The target is an RNase NYN domain-containing protein from an Anaerolineae bacterium, or possibly one domain of it: MWRAWRRCVISSPSDKAQASRRSRSFSIVVDGSNVAYEERTAEGKPRLENLYLAMEALHKQYDRVIVIIDAALHHQIDHPQELEDLLQREVVIQAPAETEADYFILETADQLGADVLSNDTFRQYHTHWPWIEDRRIPYMIVDDRFIIYRPAQAHSRMGHGQAQPAGG

The starting binder is a nanobody, numbered sequentially and not by an antibody scheme: EVQLVESGGGLVQAGESLRLSCAASGSIEDYLLVGWYRQPPGKQREGVAAILGDSTAFYAESVKGRFAISKANAKNTVYLQMNSLRPEDTAVYYCKVTDPGEGYWGQGTQVTVSS

This is the structural model for those sequences.
Amino acid sequence: MWRAWRRCVISSPSDKAQASRRSRSFSIVVDGSNVAYEERTAEGKPRLENLYLAMEALHKQYDRVIVIIDAALHHQIDHPQELEDLLQREVVIQAPAETEADYFILETADQLGADVLSNDTFRQYHTHWPWIEDRRIPYMIVDDRFIIYRPAQAHSRMGHGQAQPAGG
Amino acid sequence: EVQLVESGGGLVQAGESLRLSCAASGSIEDYLLVGWYRQPPGKQREGVAAILGDSTAFYAESVKGRFAISKANAKNTVYLQMNSLRPEDTAVYYCKVTDPGEGYWGQGTQVTVSS
């Protein structure tokens, strides 16, 4: 199961082209349940539209967009049949039920060298994955506009300047 | 971690102004996105305004031209200036910062606009 998921996720159309041009590609893992709950329907349900808004916005800046949801979202979301279709087509990936979704999201992002889209800071994981501070991308939804900060400034901290271990 | 306290709400008449404040317990200078949400009576919470780390601001169409978001990094405070208030602006207003820890949302501040 986990190996099959990795094959599906990692074999994006742009992988070969990215590897030949530079040492890394721009990938982002989406905390899909966090996004779906950011704005709710009038009935209080998480919105599938939030996931579409995220994917549309992120495809403008990232080569790969990987959406991961927890197992509970399917039972709560406003359009569960459409979410099931996305899961079957592997557009959206469900975290294994025996695994915490936050851990699965962060482990995936760690293995891929990807950013993470979420308004959860994942504070409990910062010691294990210090990169969360630099690679977590927050967002807001205003009038069905998905607003994210562009990460161009984060790359300047990866150079030969003050090393984080030396500067503290 | 950052704790948020909203203030500045109240009861006003249509056409009047209010300024909301959101005091953060820690530095907000490094945060990529800060903003305001509101929850109208009987409705779900909705985004109203956002300001990015580069000071680019975004607004819901319903408030554009009337509301202005700003932040004062030295004071760790986010502001929402609300001018030309309308009855449909009645809501509990919540401040948001992108490092929300426990207490991600404050308790909010009530704005009531009577006609």

The site centers on the target's Pro138 to Tyr149, a stretch of loop and strand flanked by further loops and helices. The binder's Leu32 and Leu33 (CDR1) cover target Pro138, Tyr139, Met140 and Tyr149, while CDR2 lies against Arg145, Ile147 and Tyr149, and CDR3 reaches Thr121 and Pro138. In the binder's framework, Tyr37 and Gly47 hydrogen bond to target Glu38 and Glu39.

All structures and changes in binding described here are predictions, and none has been measured. Each variant is built on and compared with the reference, the best design so far. Mutations are always in the binder.

What does F58G+Y59T+Y104K do? In CDR2, Phe58 rests against target Arg145 and Ile147, and Tyr59 grazes Val142 and Arg145; Tyr104 in CDR3 has no lasting contact. The variant is a far poorer predicted binder and cannot be placed reliably on the target. Glycine leaves nothing to cover Ile147, a plausible cost, though any of the mutations could be responsible.

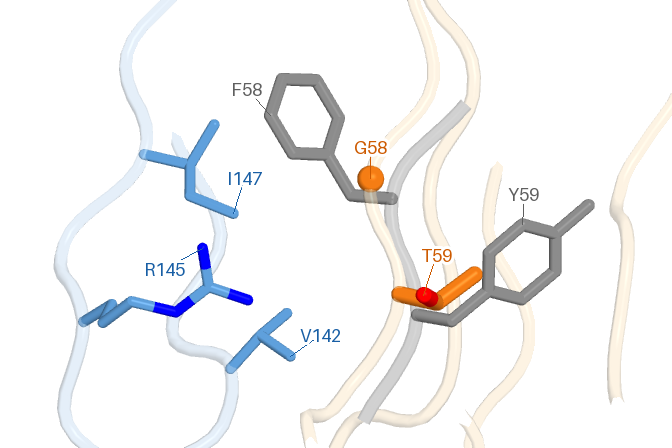
Y59T and F58G near target Val142, Arg145 and Ile147, with old side chains gray, new ones orange and target residues blue. These views use one predicted model apiece and draw its polar contacts as dashes; the discussion ignores those that don't recur across predictions.

How does D54K+D99S fare? Asp54 in CDR2 lies against target Tyr149, and Asp99 in CDR3 against Thr121. This pair comes out far behind in the prediction, with no dependable binding geometry. Lysine reverses the charge and lengthens the side chain beside Tyr149, which may matter, but this variant cannot separate the mutations.

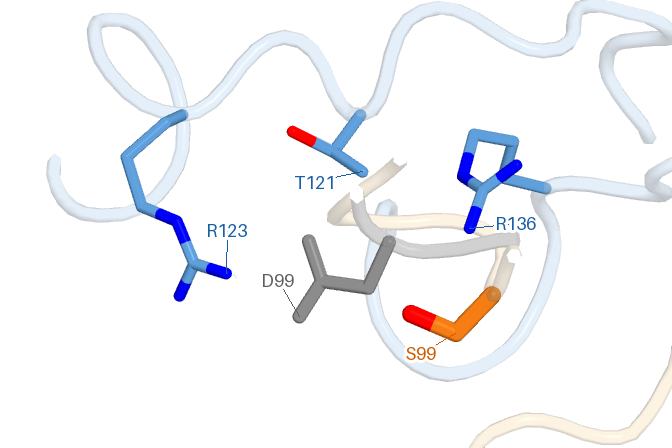
D99S laid onto the earlier pose, with target Thr121, Arg123 and Arg136.

What follows from D30S+P100I? Asp30 in CDR1 has no regular partner, and Pro100 in CDR3 only brushes target Asn119. The variant is a better predicted binder and becomes the reference. Ser30 is no more engaged, and Ile100 just reaches target Thr121, so contacts do not explain the gain. Removing proline may let the loop settle differently.

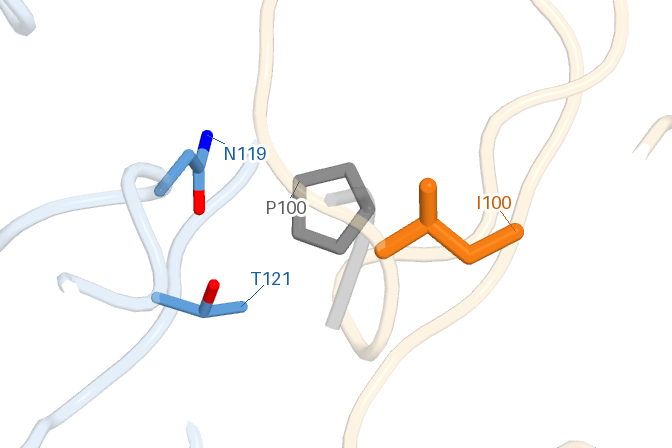
P100I with target Asn119 and Thr121.

What happens with L32I+F58W+T98R? Leu32 sits against target Pro138 and Tyr149, and Phe58 against Ile147. Thr98 in CDR3 touches Pro138 and hydrogen bonds through its backbone to Arg136. The combination is predicted to be severely damaging, and its placement is uncertain. Tryptophan and arginine add bulk while isoleucine branches closer to the backbone, and any of these could spoil a close fit.

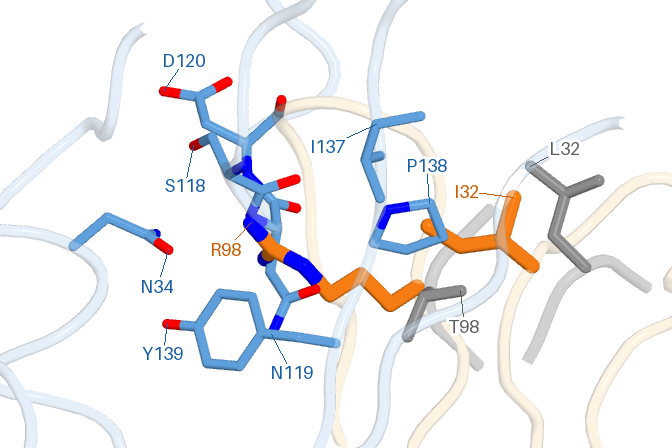
T98R and L32I laid onto the earlier pose, near target Asn119, Pro138 and Tyr139.

Where does L33F+L52I+Y59V lead? Leu33 contacts target Pro138, Tyr139 and Met140, Leu52 in CDR2 meets Tyr149, and Tyr59 skims Val142. The variant is expected to be a much weaker binder, and no convincing complex emerges. All the new side chains are hydrophobic, which suggests that shape matters here as well as nonpolar character.

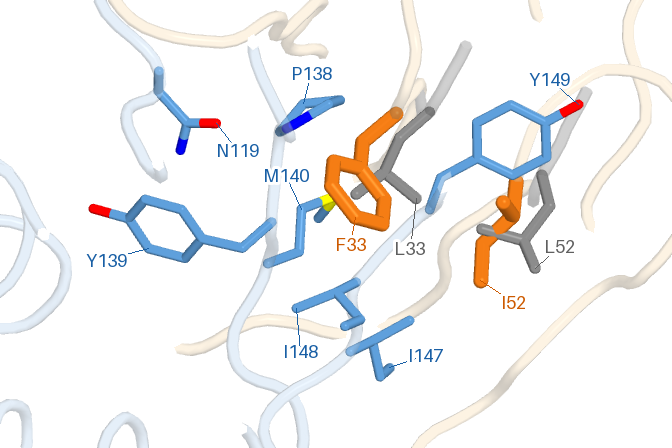
L33F and L52I laid onto the earlier pose, near target Pro138, Met140, Ile147 and Tyr149.

What is the effect of L32V+V34I+G35F? In CDR1, Leu32 lies on target Pro138 and Tyr149, while Val34 and Gly35 lightly touch Met140. The variant falls far behind in the prediction and finds no settled position. Valine may be too short to span Leu32's partners, and a ring may not fit where glycine stood.

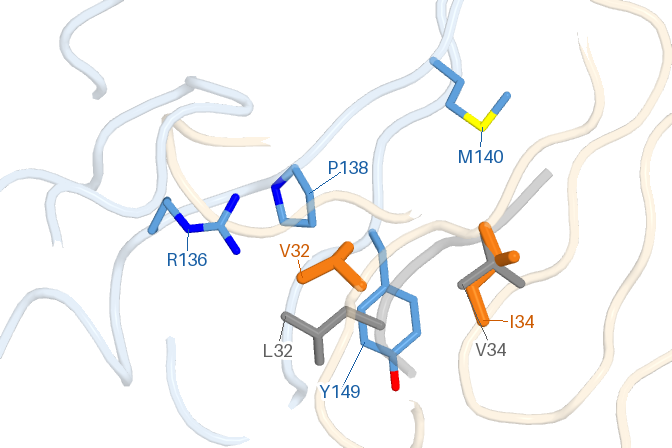
L32V and V34I laid onto the earlier pose, near target Pro138, Met140 and Tyr149.

What comes of E29D+L32F+T98Q? Glu29 in CDR1 has no steady partner. Leu32 meets target Pro138 and Tyr149, and Thr98 touches Pro138, with a backbone hydrogen bond to Arg136. The set is predicted to be advantageous and becomes the reference.

Phe32 keeps leucine's partners and adds target Pro151, as suits a flat ring among prolines and a tyrosine. Gln98 stays on Pro138 and hydrogen bonds to target Asn119 and the backbone of Tyr139, while Asp29 remains unengaged. The binder's Asp99 now makes a backbone bond to target Arg136, and its Leu52 and Ile100 reach Ile147 and Asp134, respectively. These gains seem to outweigh the loss of binder Lys96's salt bridge to Glu38 and Ala50's contact with Met140, though no single mutation can be credited.

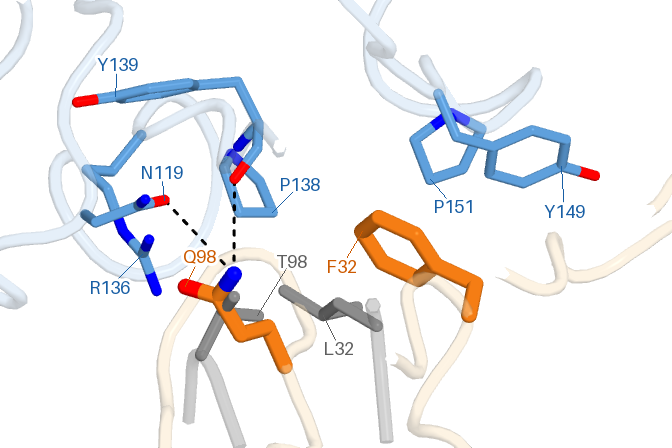
T98Q and L32F among target Asn119, Pro138, Tyr139, Tyr149 and Pro151.

How does G35S+Y59W compare? Gly35 is at the fringe of target Met140, and the backbone of Tyr59 now hydrogen bonds to Arg145. The variant is a much poorer predicted binder, without a trustworthy placement. Both residues grow, so crowding is possible; even a backbone bond can suffer if a new side chain displaces the chain.

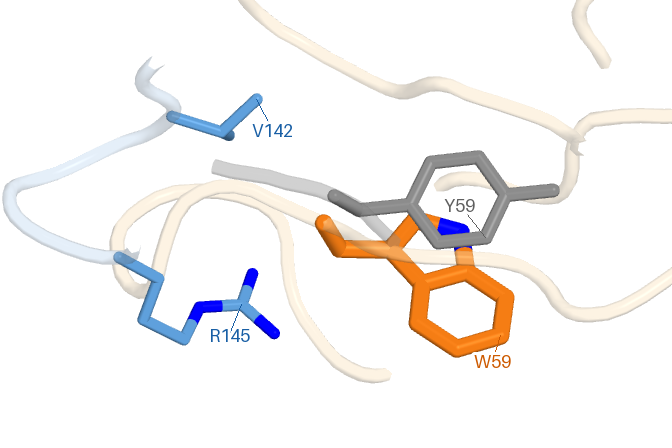
Y59W beside target Val142 and Arg145.

What does D54E+E102Q bring? Asp54 leans on target Tyr149, and Glu102 in CDR3 forms a salt bridge with Arg123 and a backbone hydrogen bond to Arg136. The pair is predicted to be highly damaging, leaving the arrangement of the complex unresolved. Both substitutions look conservative, but glutamine cannot form that salt bridge, and glutamate may be too long beside Tyr149.

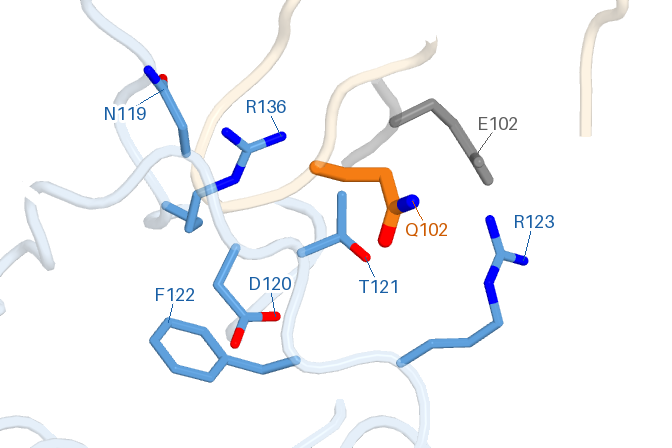
E102Q laid onto the earlier pose, near target Thr121, Arg123 and Arg136.

What happens under F32W+F58S? Phe32 spans target Pro138, Tyr149 and Pro151, and Phe58 covers Arg145 and Ile147. The variant is expected to bind far more weakly and has no well-defined pose. Tryptophan may overfill the space at 32, or serine may be too short to reach the target from 58.

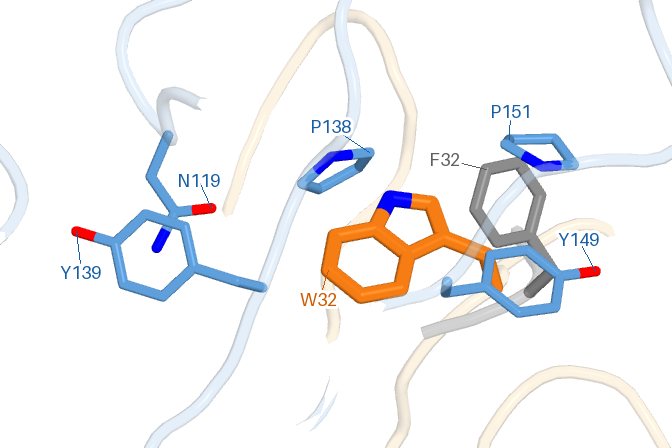
F32W near target Pro138, Tyr149 and Pro151.

How does A57S+D99S turn out? Ala57 in CDR2 makes no persistent contact, and Asp99 bonds through its backbone to target Arg136. The variant comes out ahead in the prediction and is the new reference. Ser57 finds no partner and Ser99 keeps the same bond, so the contacts leave the gain unexplained. Since D99S is acceptable here, D54K becomes the likelier cause of the earlier D54K+D99S setback, although the background differs.

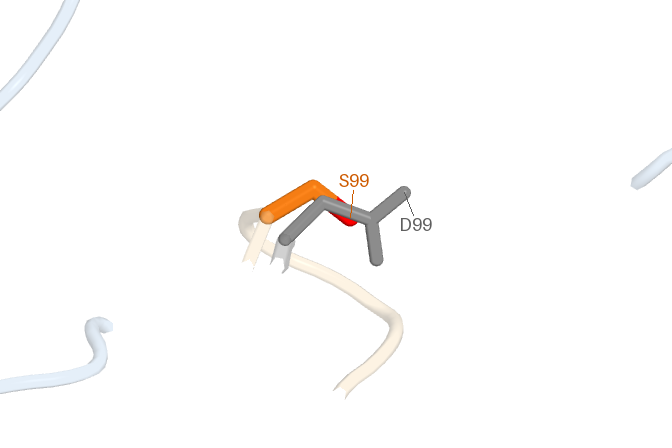
D99S, with no target residue close enough to be drawn.

What results from L52V+I100L? Leu52 lies against target Ile147 and Tyr149. Ile100 runs along Asp134, Arg135 and Arg136, with a backbone hydrogen bond to the last. The variant is a far poorer predicted binder. Val52 keeps its partners, but Leu100, while retaining the bond, trades its other contacts for target Pro151. Binder Asp54 leaves Tyr149 and Gln98 loses its bond to Tyr139, although Lys96 regains the Glu38 salt bridge and touches Met140. Small changes of shape apparently unsettle neighboring contacts.

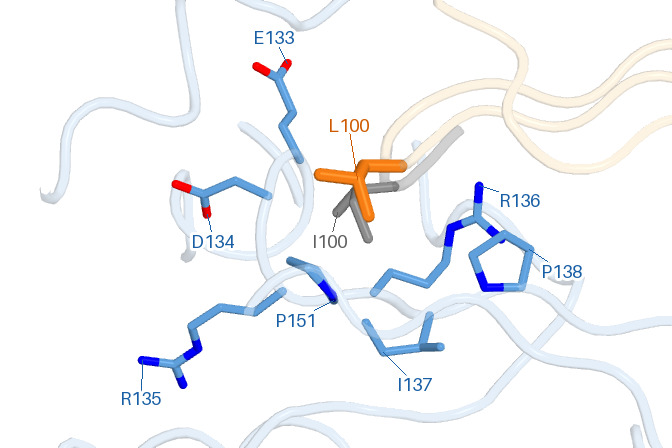
I100L near target Asp134, Arg135, Arg136 and Pro151.

What does S99R+I100V do to the design? Ser99 and Ile100 both make backbone hydrogen bonds to target Arg136, and Ile100 also lies along Asp134 to Arg136. The pair is predicted to be tolerated, with about no change, so the reference stays. Arg99 keeps its bond, as befits a position working through its backbone. Val100 touches target Asp134, Arg135, Ile137 and Pro151; it loses its bond to Arg136, but binder Gly101 forms one, perhaps compensating.

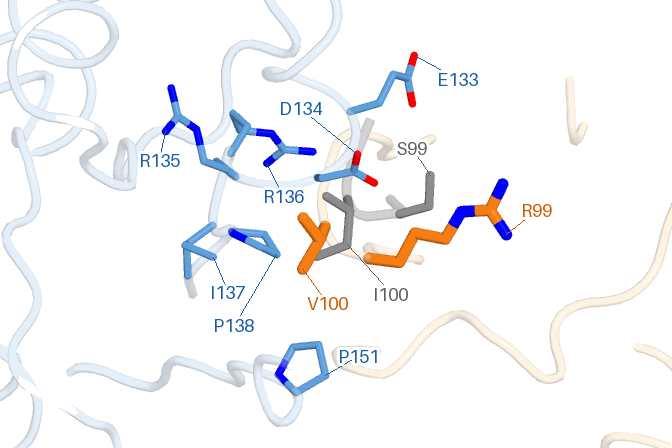
I100V and S99R near target Asp134, Arg135, Arg136, Ile137 and Pro151.

How does L33F+I100K perform? Leu33 covers target Pro138, Tyr139 and Met140, and Ile100 contacts Asp134 to Arg136. The variant is expected to be a much weaker binder. Phe33 keeps the same partners, Lys100 forms a salt bridge with target Asp134 and Gly101 bonds to Arg136, but the binder shifts. Its Tyr37, Tyr59 and Gln98 lose their hydrogen bonds to target Glu38, Arg145 and Tyr139, respectively. The new charge pair seems a poor exchange for these anchors. L33F has now appeared in two setbacks, though never alone.

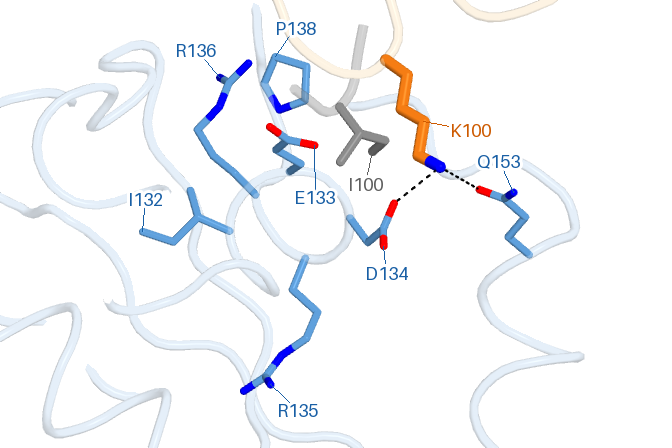
I100K near target Asp134, Arg135 and Arg136.

What is the result of F32L+D54K? Phe32 lies across target Pro138, Tyr149 and Pro151, and Asp54 also meets Tyr149. The variant comes out far behind in the prediction. The binder adopts a different pose, with Leu32 against target Thr108 and Leu112 and the backbone of Lys54 bonded to Gln111. Because leucine at 32 suited the original pose in earlier designs, suspicion again falls mainly on Lys54.

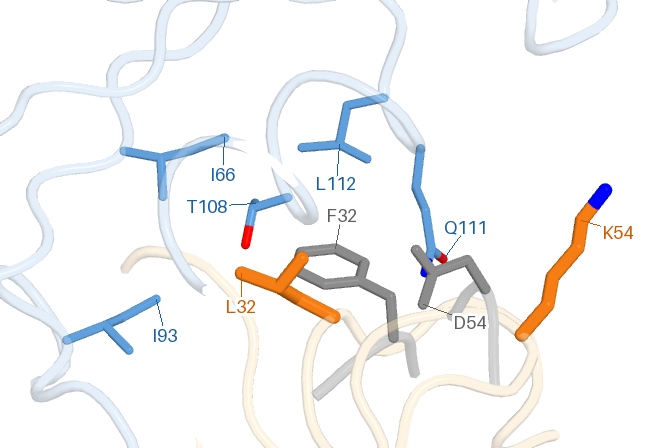
F32L and D54K with the old binder laid onto the new pose, near target Thr108, Gln111 and Leu112.

Where does F58M+I100S leave the design? Phe58 rests on target Arg145 and Ile147, and Ile100 on Asp134 to Arg136. The pair is predicted to be very damaging. Met58 touches target Val142 and Arg145 but leaves Ile147, while Ser100 keeps the backbone bond to Arg136 and moves to Tyr149. The binder slides, with its Tyr31 and Leu33 meeting Tyr149, Leu33 also reaching Ile147, and Phe32 losing all its former partners. That displacement probably accounts for much of the cost.

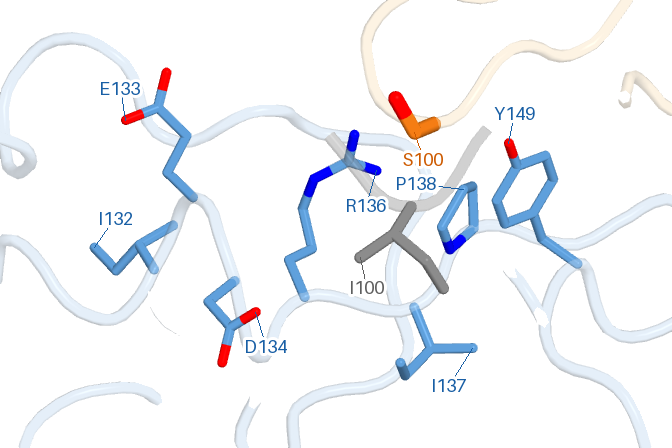
I100S near target Asp134, Arg136 and Tyr149.

What about F58E+I100N? Again Phe58 starts against target Arg145 and Ile147, and Ile100 along Asp134 to Arg136. The variant is expected to be a stronger binder and becomes the reference. Glu58 forms a salt bridge with target Arg145 while still touching Ile147, so an aromatic ring is not required there. Asn100 keeps the Asp134 contact and its backbone bond to Arg136, and adds a hydrogen bond to that residue's backbone. Each seems to supply a polar match without giving up its position, and either or both may explain the gain.

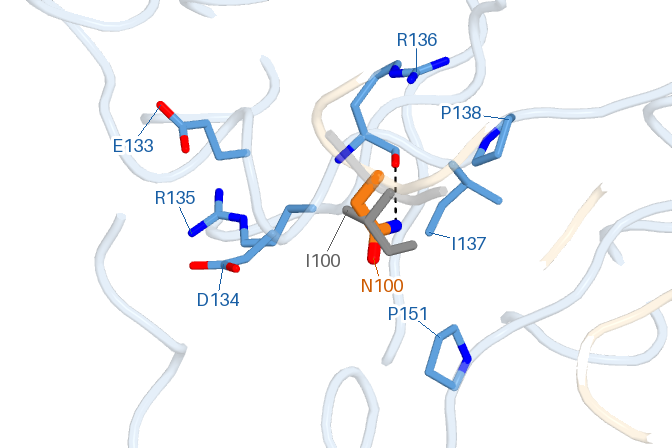
I100N near target Asp134, Arg135 and Arg136.

What does S99E+N100L+G101Y produce? Ser99 and Asn100 hydrogen bond to target Arg136, Asn100 also touches Asp134, and Gly101 skims Thr121, His126, Glu133 and Arg136. The variant is a far poorer predicted binder, with no reliable docking position. Leucine cannot make asparagine's side-chain bond, tyrosine may crowd glycine's spot, and glutamate adds charge near an acidic stretch of the target, so the cause stays open.

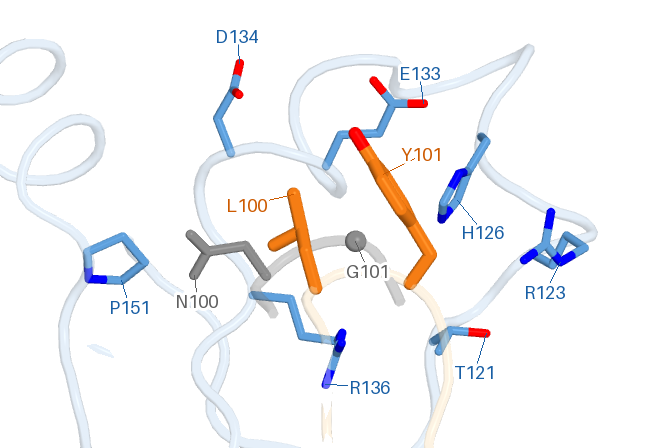
N100L and G101Y laid onto the earlier pose, near target His126, Glu133, Asp134 and Arg136.

The best design overall carries E29D+D30S+L32F+A57S+F58E+T98Q+D99S+P100N, and is a far better predicted binder than the start, with a confidently modelled interface: EVQLVESGGGLVQAGESLRLSCAASGSIDSYFLVGWYRQPPGKQREGVAAILGDSTSEYAESVKGRFAISKANAKNTVYLQMNSLRPEDTAVYYCKVQSNGEGYWGQGTQVTVSS

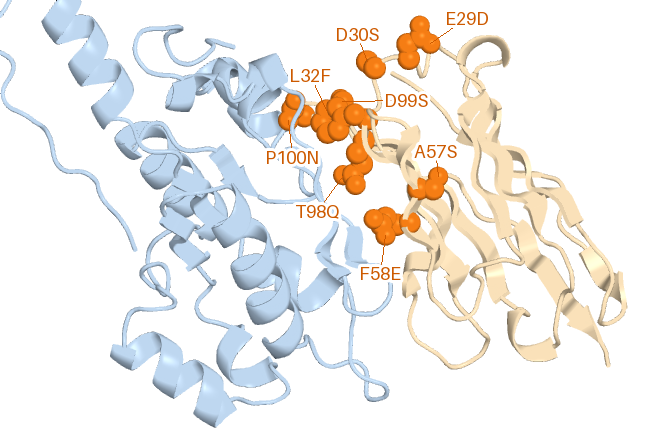
The whole final complex, with the target pale blue, the binder pale orange and side chains that differ from the start as orange spheres.

The predictions favor a closely fitted hydrophobic center bordered by polar contacts, though every mutation was tested in combination. At the center, binder Phe32 covers target Pro138, Tyr149 and Pro151, Leu33 covers Pro138 to Met140, and Leu52 meets Ile147 and Tyr149, with the short Asp54 alongside. At 58, glutamate pairs with target Arg145 while still reaching Ile147. In CDR3, the favored residues are glutamine at 98 for the backbone of target Tyr139, asparagine at 100 for that of Arg136, and glutamate at 102. Position 99 works through its backbone and accepts varied side chains. The binder's Tyr37, Gly47, Tyr59 and Glu61 keep hydrogen bonds to target Glu38, Glu39, Arg145 and Asp143, respectively.

The predictions argue against longer side chains at 54, replacing the glycines at 35 and 101 or Tyr59, reshaping the leucines at 33 and 52, and putting tryptophan or a beta-branched residue at 32. Very small residues at 58, and leucine, lysine or serine at 100, also appear only in poorer predicted binders. New contacts seem to pay off when the binder stays seated on this center.